Biochemist: How does a small protein grip a mostly helical surface where tyrosine rings and a leucine lie among amides, hydroxyls and charged groups? It has to cover the nonpolar parts without leaving their polar neighbours short of partners. Our target is proteasome subunit beta from the green algae Chlorophyta.

Its sequence is: MDFFVGIKGKDFVLVCSDTSASQSIISIKQDEDKIVPIDDHKVFCIAGEAGDRVNFSEYIIANVRLYALRNGTELNTKSIANYTRGELATALRSSPYHCNLLLAGYDKETGPSLYWLDYLATLSKVNTGGTGYGSYFTLSLFDKMWHPDLTLDEAVAMIDAGIAEVKKRLVVAPPHYILKVVDKDGVRVVKTV

The starting minibinder is: QVEEALALLEELKGFPPSEQDEFNDLVEEAIDLLFDMLQEADDEDELDEVDELFDMFEDIKLEFAEKEEEEEEEEDDDDDN

This is the structural model for those sequences.
């Protein structure tokens, strides 16, 4: 059970995950960083079947990184989003990867972007998004709070409100969360809850 | 770029299983070309074209793997003493 949300601001993307690594209500690990780096300016958040999440993300990331090594330049966020969508679509012909994703990135020429993908190969470029356990409770709240000139402090406040809503609505909610910013300077932790 | 990708596809179709390293090198070249095309694609028609090319190269990789398995099975059968 994984919780992921993302918010695109003016010059950044803020992503949040829970840090619980458990398959039951009793947590085995409380400090796992589930936000998967693709390169210095891009991350995946992946929810769904445990084997599919690992297999799919490693496959995508390996090919993206090999391209960068061979060509000396990184793929932009849009290209990774479309590649990921295409691979999800191809898998539907045979054995689907049962995972849903957020892709957050910062590109020098186009700035921040956030993409939502589901296992049916739906791709949407979004300003706010969520996937995984409990994220549904944040969607309308984020829609109401979001505006195009969001500062990082405002986005953090939005995620704090989203976490509070999750803890209010779920009988057993993840206890801890990590917030990372993606901007021109890369990916870094801005808060732990 | 489509024409170049189709030319690579035609070249890959002719590879015998004994040339696996050369096949893999050409597949890497093709995959990099497809990524370059994704970087430059501006609309859904161009993206759909690249998706179709990715599918075609995947099919060729599967076909090559099948030929390789058939050759390995024949070699194992030749050891029946």
């Amino acid at each position: 059970m994984d919780f992921f949300v993302g918010i695109k601001g003016k010059d950044f993307v803020l992503v949040c995950s829970d840090t619980s690594a458990s398959q039951s209500i009793i947590s085995i690990k409380q400090d796992e960083d589930k936000i998967v780096p693709i390169d210095d300016h891009k991350v995946f958040c992946i929810a769904g079947e445990a084997g599919d999440r690992v297999n799919f993300s490693e496959y995508i990331i390996a090919n993206v990184r090999l391209y960068a090594l061979r060509n000396g330049t990184e793929l932009n966020t849009k290209s990774i989003a479309n590649y990921t969508r295409g691979e999800l679509a191809t898998a539907l012909r045979s054995s689907p990867y049962h995972c849903n994703l957020l892709l957050a990135g910062y590109d020098k020429e186009t700035g921040p972007s956030l993409y939502w993908l589901d296992y049916l190969a739906t791709l949407s470029k979004v300003n706010t998004g969520g996937t995984g356990y409990g994220s549904y409770f944040t969607l309308s709240l984020f829609d109401k709070m979001w505006h195009p000139d969001l500062t990082l402090d405002e986005a953090v406040a939005m995620i704090d409100a989203g976490i509070a809503e999750v803890k209010k609505r779920l009988v057993v909610a993840p206890p801890h969360y990590i917030l990372k910013v993606v901007d021109k300077d890369g990916v870094r932790v801005v808060k732990t809850v | 770029q489509v024409e170049e990708a189709l030319a690579l596809l035609e070249e890959l179709k002719g590879f015998p299983p004994s040339e696996q390293d050369e096949f893999n090198d050409l597949v890497e070249e093709a995959i990099d070309l497809l990524f370059d095309m994704l970087q430059e694609a501006d609309d859904e028609d161009e993206l759909d074209e690249v998706d179709e090319l990715f599918d075609m190269f995947e099919d060729i990789k599967l076909e090559f793997a099948e030929k390789e398995e058939e050759e390995e099975e024949e070699e194992d059968d030749d050891d029946d003493n």

Structural biologist: Every structure and binding outcome here is a computer prediction, with nothing measured. Each candidate is compared with its parent, the best design so far.

Biochemist: What does E28D do, in the binder's second helix?

Structural biologist: Predicted binding is about the same, so the parent stays. Glu28 rests against the target's Arg70. The shorter Asp28 keeps that contact and adds a salt bridge to it, but the new pairing brings no clear advantage.

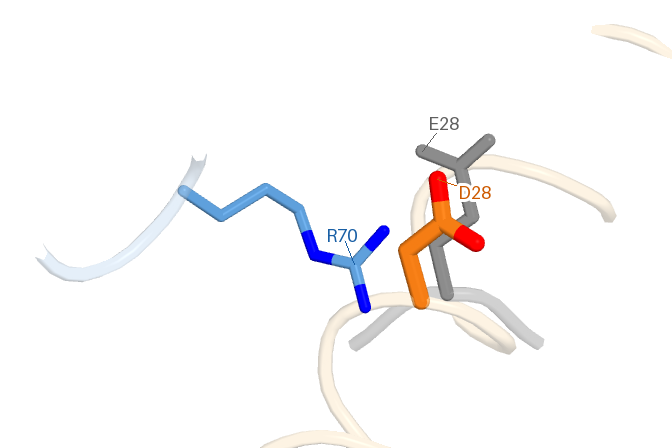
E28D beside target Arg70, with the old side chain gray, the new one orange and target residues blue. Only one of the repeated predictions is pictured each time, with dashes for its possible hydrogen bonds; the text goes by what most predictions agree on, which may be fewer bonds.

Biochemist: And F35N, further along that helix?

Structural biologist: It is predicted to weaken binding greatly. The Phe35 ring nestles among the target's Asn63, Tyr67, Leu75 and Tyr83. With Asn35, the binder cannot be placed reliably, so I can only infer that a small polar amide covers this largely nonpolar patch poorly.

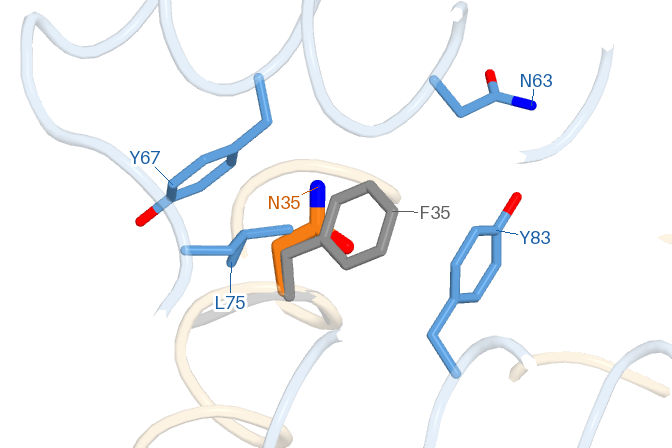
F35N overlaid on the parent's pose, with target Asn63, Tyr67, Leu75 and Tyr83.

Biochemist: What about F35Y, which keeps the ring?

Structural biologist: Predicted binding is again much weaker, and there is no trustworthy pose to inspect. Tyrosine adds only a hydroxyl, which suggests that the space around Phe35 lacks either room or a hydrogen-bond partner for it.

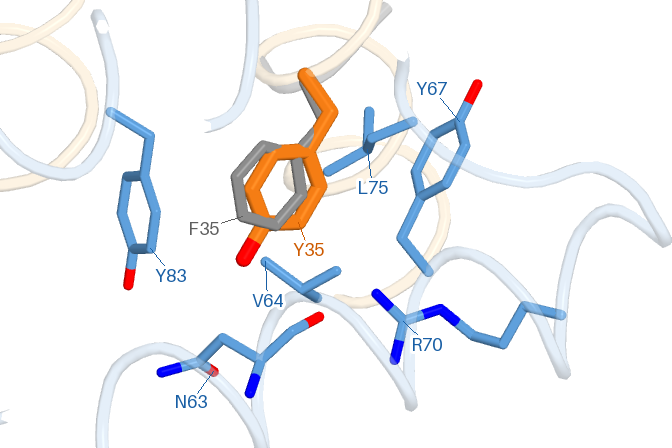
F35Y among target residues including Asn63, Tyr67, Leu75 and Tyr83.

Biochemist: And F35I, with an aliphatic side chain?

Structural biologist: That too is predicted to diminish binding sharply, and the binder's placement is uncertain. Being hydrophobic is apparently not enough. Isoleucine branches next to the backbone and may not reach the surfaces that the ring covers. Phe35 stays.

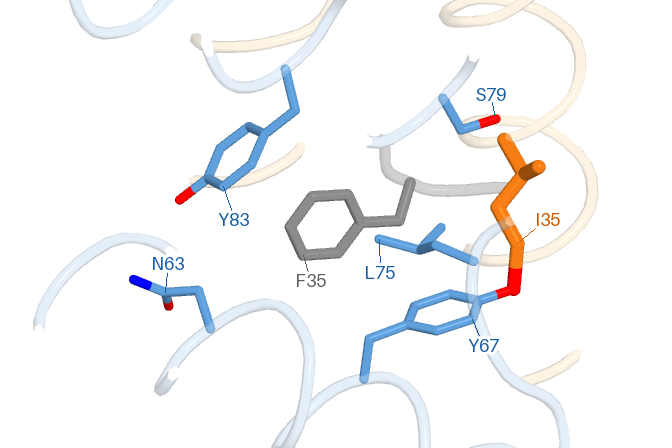
F35I with target Asn63, Tyr67, Leu75, Ser79 and Tyr83.

Biochemist: How does D36Y fare, next door?

Structural biologist: It is predicted to be harmful and is dropped. Asp36 hydrogen-bonds to the target's Tyr67, whereas Tyr36 only grazes that residue. The substitution seems to give up a directed polar contact without gaining useful ring packing.

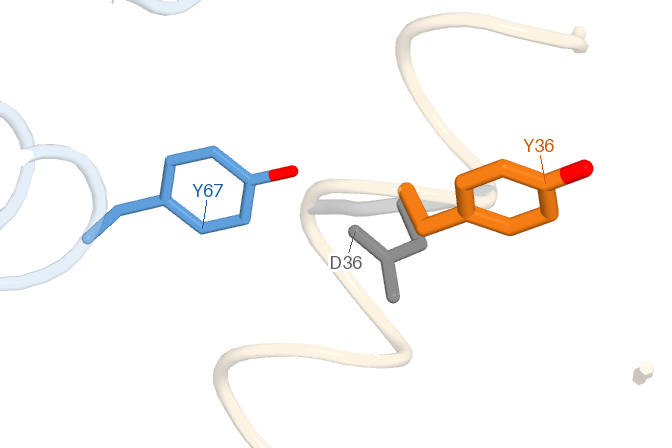
D36Y beside target Tyr67.

Biochemist: What happens with L47A, in the binder's third helix?

Structural biologist: It is predicted to be harmless, but offers no gain and is not kept. Ala47 still meets the target's Asn82, as leucine does. Nearby, binder Asp48 gains a salt bridge to target Arg85, and binder Asp51 touches target Gly86, which might offset the lost bulk.

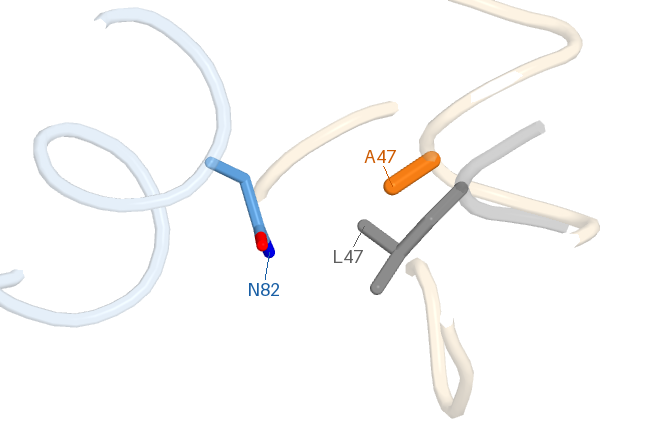
L47A beside target Asn82.

Biochemist: Back in the second helix, what about Q39R?

Structural biologist: Predicted binding is far weaker. Gln39 lies against the target's Leu75 and Ser79, and hydrogen-bonds to Ser79 and to both the backbone and side chain of Asn76. The arginine candidate has no dependable pose. A glutamine amide both donates and accepts hydrogen bonds, so the longer arginine side chain, which only donates, probably cannot reproduce that network.

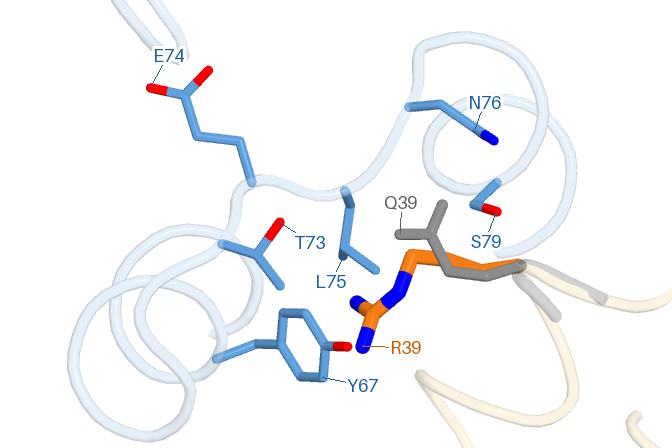
Q39R overlaid on the parent's pose, near target Leu75, Asn76 and Ser79.

Biochemist: What does D32Y do?

Structural biologist: Predicted binding hardly changes, and the parent stays. Asp32 contacts the target's Tyr67 and Arg70, with a salt bridge to Arg70 and a hydrogen bond to Asn71. Tyr32 loses those polar links but spreads across target Leu66, Tyr67 and Arg70. The broader packing may compensate, even though binder Glu28 and Asp55 also lose contacts.

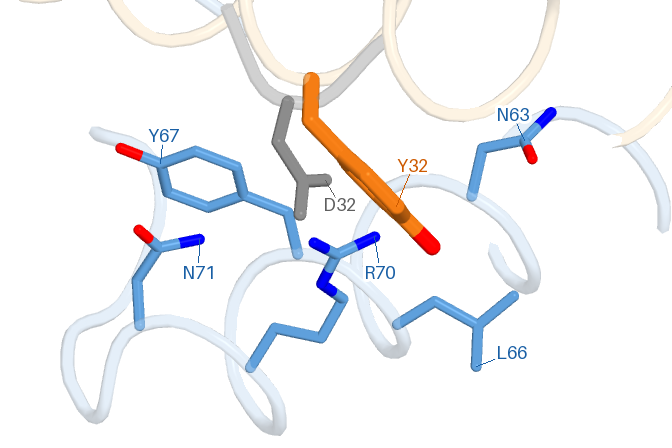
D32Y with target Asn63, Leu66, Tyr67, Arg70 and Asn71.

Biochemist: And L38M, near the end of the second helix?

Structural biologist: It is predicted to weaken binding. Leu38 leans on the target's Tyr83 while its backbone hydrogen-bonds to Ser79. Met38 touches target Ser79, Asn82 and Tyr83, but that bond is gone. Touching more residues need not help, and the longer, more flexible chain may sit less comfortably here.

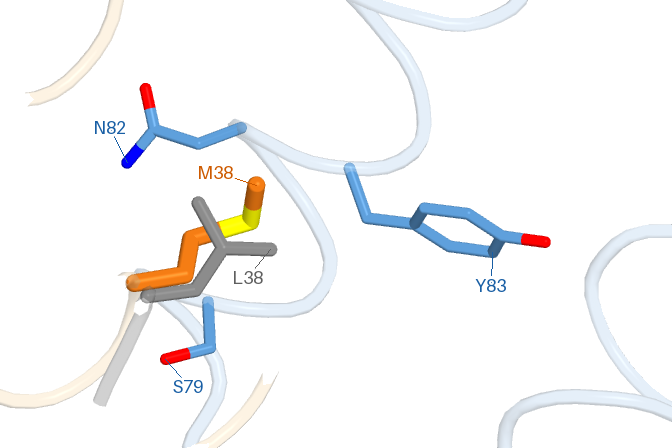
L38M with target Ser79, Asn82 and Tyr83.

Biochemist: What if D36K reverses a charge?

Structural biologist: Predicted binding is weaker, so the starting design remains the parent. Lys36 lies along the target's Tyr67 and hydrogen-bonds to Asn71, but loses aspartate's hydrogen bond to Tyr67. Tyrosine loses it too, which suggests that this particular bond matters.

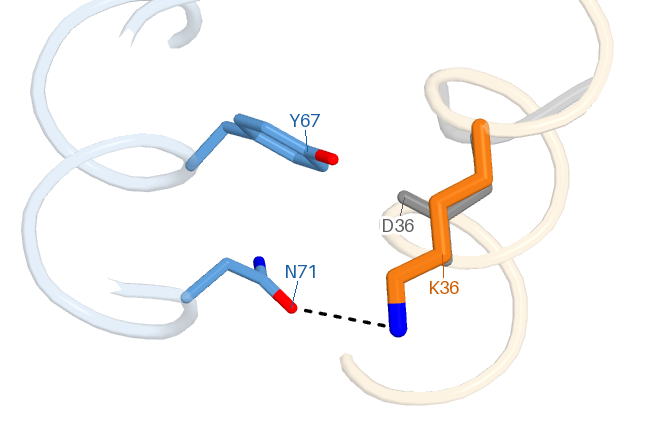
D36K with target Tyr67 and Asn71.

Biochemist: How does L47V fare?

Structural biologist: It is predicted to boost binding, and this candidate becomes the parent. Val47 touches the target's Asn82, just as leucine and alanine do, so the contacts do not explain the gain. An intermediate size may simply fit best.

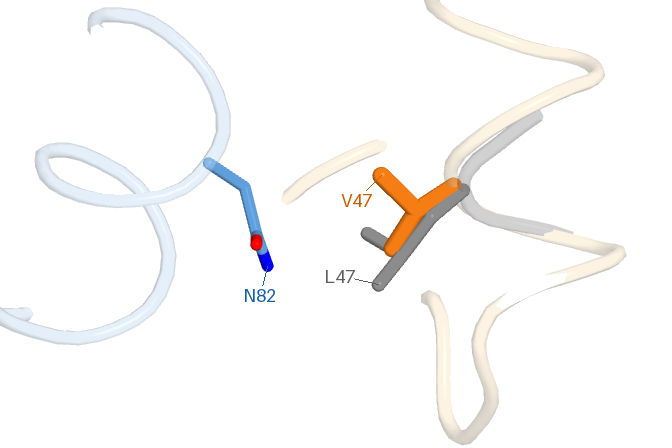
L47V beside target Asn82.

Biochemist: With Val47 in place, what about E58N in the same helix?

Structural biologist: Predicted binding is stronger, so the parent now carries L47V/E58N. Glu58 hydrogen-bonds to the target's Tyr59 but sits near its Glu87, bringing negative charges together. Neutral Asn58 gives up the Tyr59 bond and hydrogen-bonds to Glu87 instead. The likely benefit is that a repelling neighbour becomes a partner.

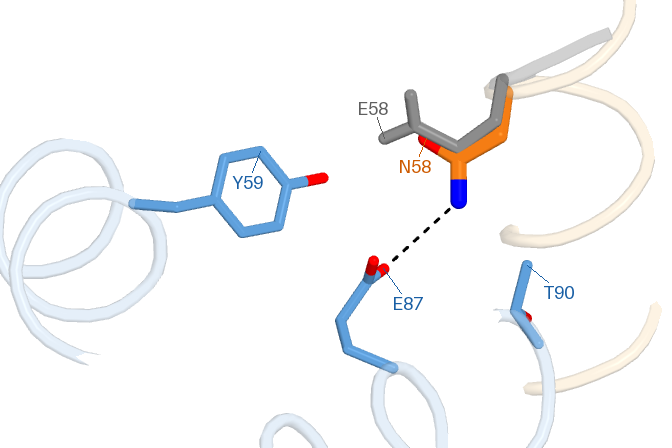
E58N with target Tyr59, Glu87 and Thr90.

Biochemist: What does F35L do to this parent?

Structural biologist: It is predicted to diminish binding and is not kept. Leu35 reaches the same target residues as phenylalanine: Asn63, Tyr67, Leu75 and Tyr83. Other contacts shift, however, and binder Asn58 loses its bond to target Glu87. Leucine seems to mimic the ring better than the other replacements, while filling the space less completely than phenylalanine.

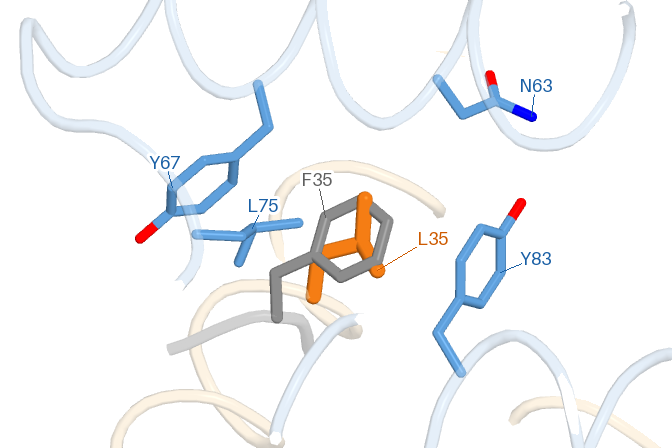
F35L with target Asn63, Tyr67, Leu75 and Tyr83.

Biochemist: And F54Y, in the third helix?

Structural biologist: That is predicted to be very harmful. Phe54 sits against the target's Tyr83. Tyr54 keeps this contact and hydrogen-bonds to target Glu87, but binder Asn58 loses its own bond to Glu87, and binder Ile31 parts from target Asn63. The hydroxyl may compete with Asn58 and nudge the helices out of position, so a new hydrogen bond has to be weighed against what it displaces.

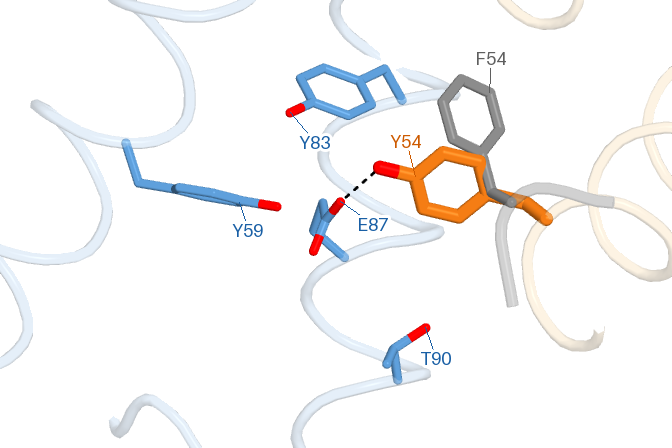
F54Y with target Tyr59, Tyr83, Glu87 and Thr90.

Biochemist: What about M56A, also in that helix?

Structural biologist: It is predicted to be harmless, with no gain to carry forward. Neither Met56 nor Ala56 makes lasting contact with the target, which fits a position outside the interface.

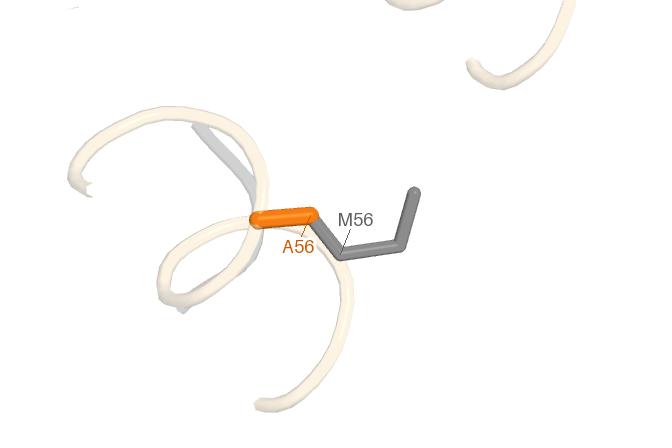
M56A, with no target residue near enough to draw.

Biochemist: How does D36Y fare on the L47V/E58N parent?

Structural biologist: Here it is predicted to weaken binding severely. In this parent Asp36 both presses against the target's Tyr67 and hydrogen-bonds to it, while Tyr36 again makes only glancing contact. The substitutions in the third helix do not appear to make the aspartate dispensable.

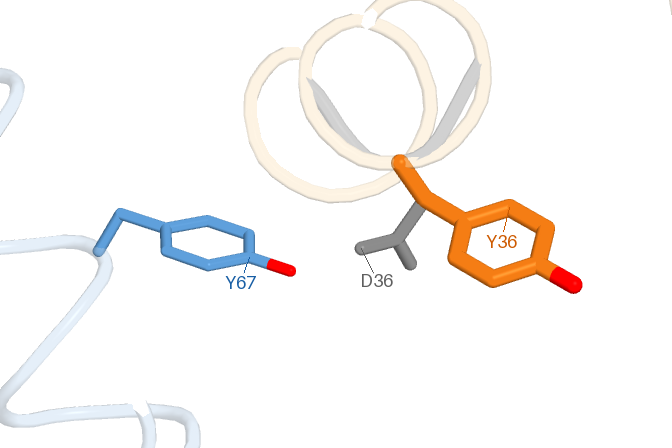
D36Y in the L47V/E58N design, beside target Tyr67.

Biochemist: And Q39R on this parent?

Structural biologist: Predicted binding is once more far weaker. The parent's Gln39 still engages target Leu75, Asn76 and Ser79, and with Arg39 no credible arrangement emerges. The same result in both backgrounds suggests that this spot depends on glutamine's size and chemistry.

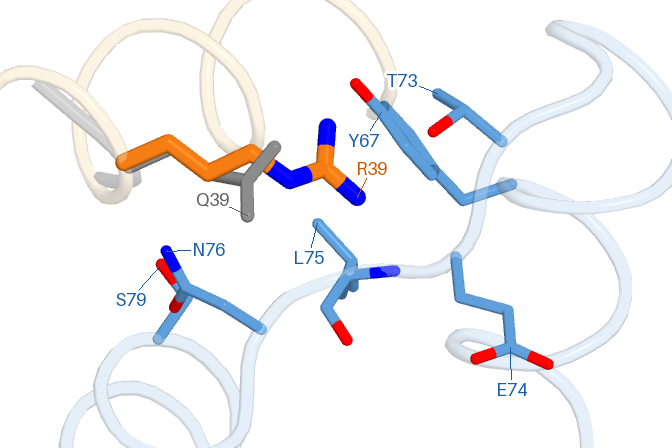
Q39R overlaid on the L47V/E58N pose, near target Leu75, Asn76 and Ser79.

Biochemist: What does L38S do?

Structural biologist: Predicted binding is essentially unchanged, so Leu38 stays. Ser38 gives up leucine's contact with the target's Tyr83, but hydrogen-bonds to Ser79 through both its backbone and its hydroxyl. Binder Gln39 also gains contacts with target Glu74 and Asn76. Polar bonds may repay the lost packing, a compensation that methionine lacks.

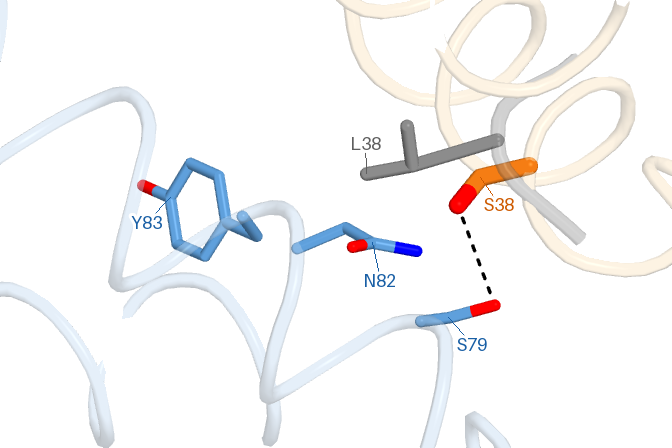
L38S with target Ser79, Asn82 and Tyr83.

Biochemist: Which design is best overall?

Structural biologist: The one carrying L47V/E58N. Its predicted binding is much stronger than that of the starting design, and its interface is modelled with confidence.

Its sequence is: QVEEALALLEELKGFPPSEQDEFNDLVEEAIDLLFDMLQEADDEDEVDEVDELFDMFNDIKLEFAEKEEEEEEEEDDDDDN

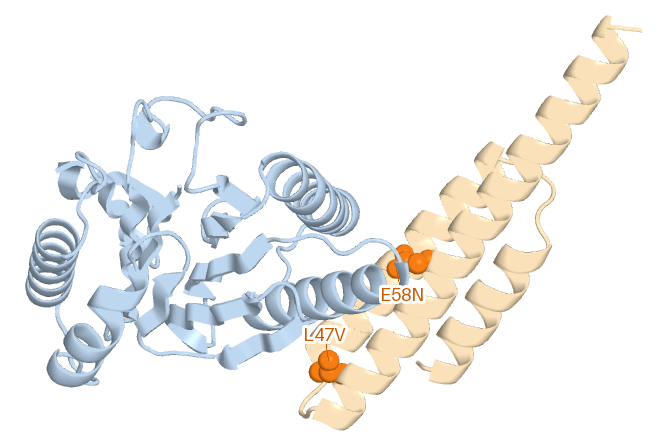
The whole final complex, with the target pale blue, the binder pale orange and the L47V/E58N side chains as orange spheres.

Biochemist: So what does this target want from a binder?

Structural biologist: The predictions favor a core of phenylalanines bordered by well-matched polar groups. Binder Phe35 fits among target Asn63, Tyr67, Leu75 and Tyr83, and binder Phe54 also meets Tyr83. Beside them, the binder's Asp36 offers a short hydrogen-bond acceptor to target Tyr67, and its Gln39 offers an amide to the loop around target Asn76. In the third helix, they favor a compact valine at 47 and a neutral asparagine at 58, facing target Glu87.

Binder acids also pair with target arginines: Asp32 with Arg70, Asp51 with Arg85, and Asp55 and Asp59 with Arg93. Their individual worth is less clear, since tyrosine can replace Asp32 and no candidate changes the others. The binder also tolerates aspartate at 28, serine at 38 and alanine at 56.

The predictions argue against adding a hydroxyl to either phenylalanine, giving up the ring at 35, or placing tyrosine or lysine at 36, methionine at 38 or arginine at 39. They also favor keeping negative charge at 58 away from the target's Glu87.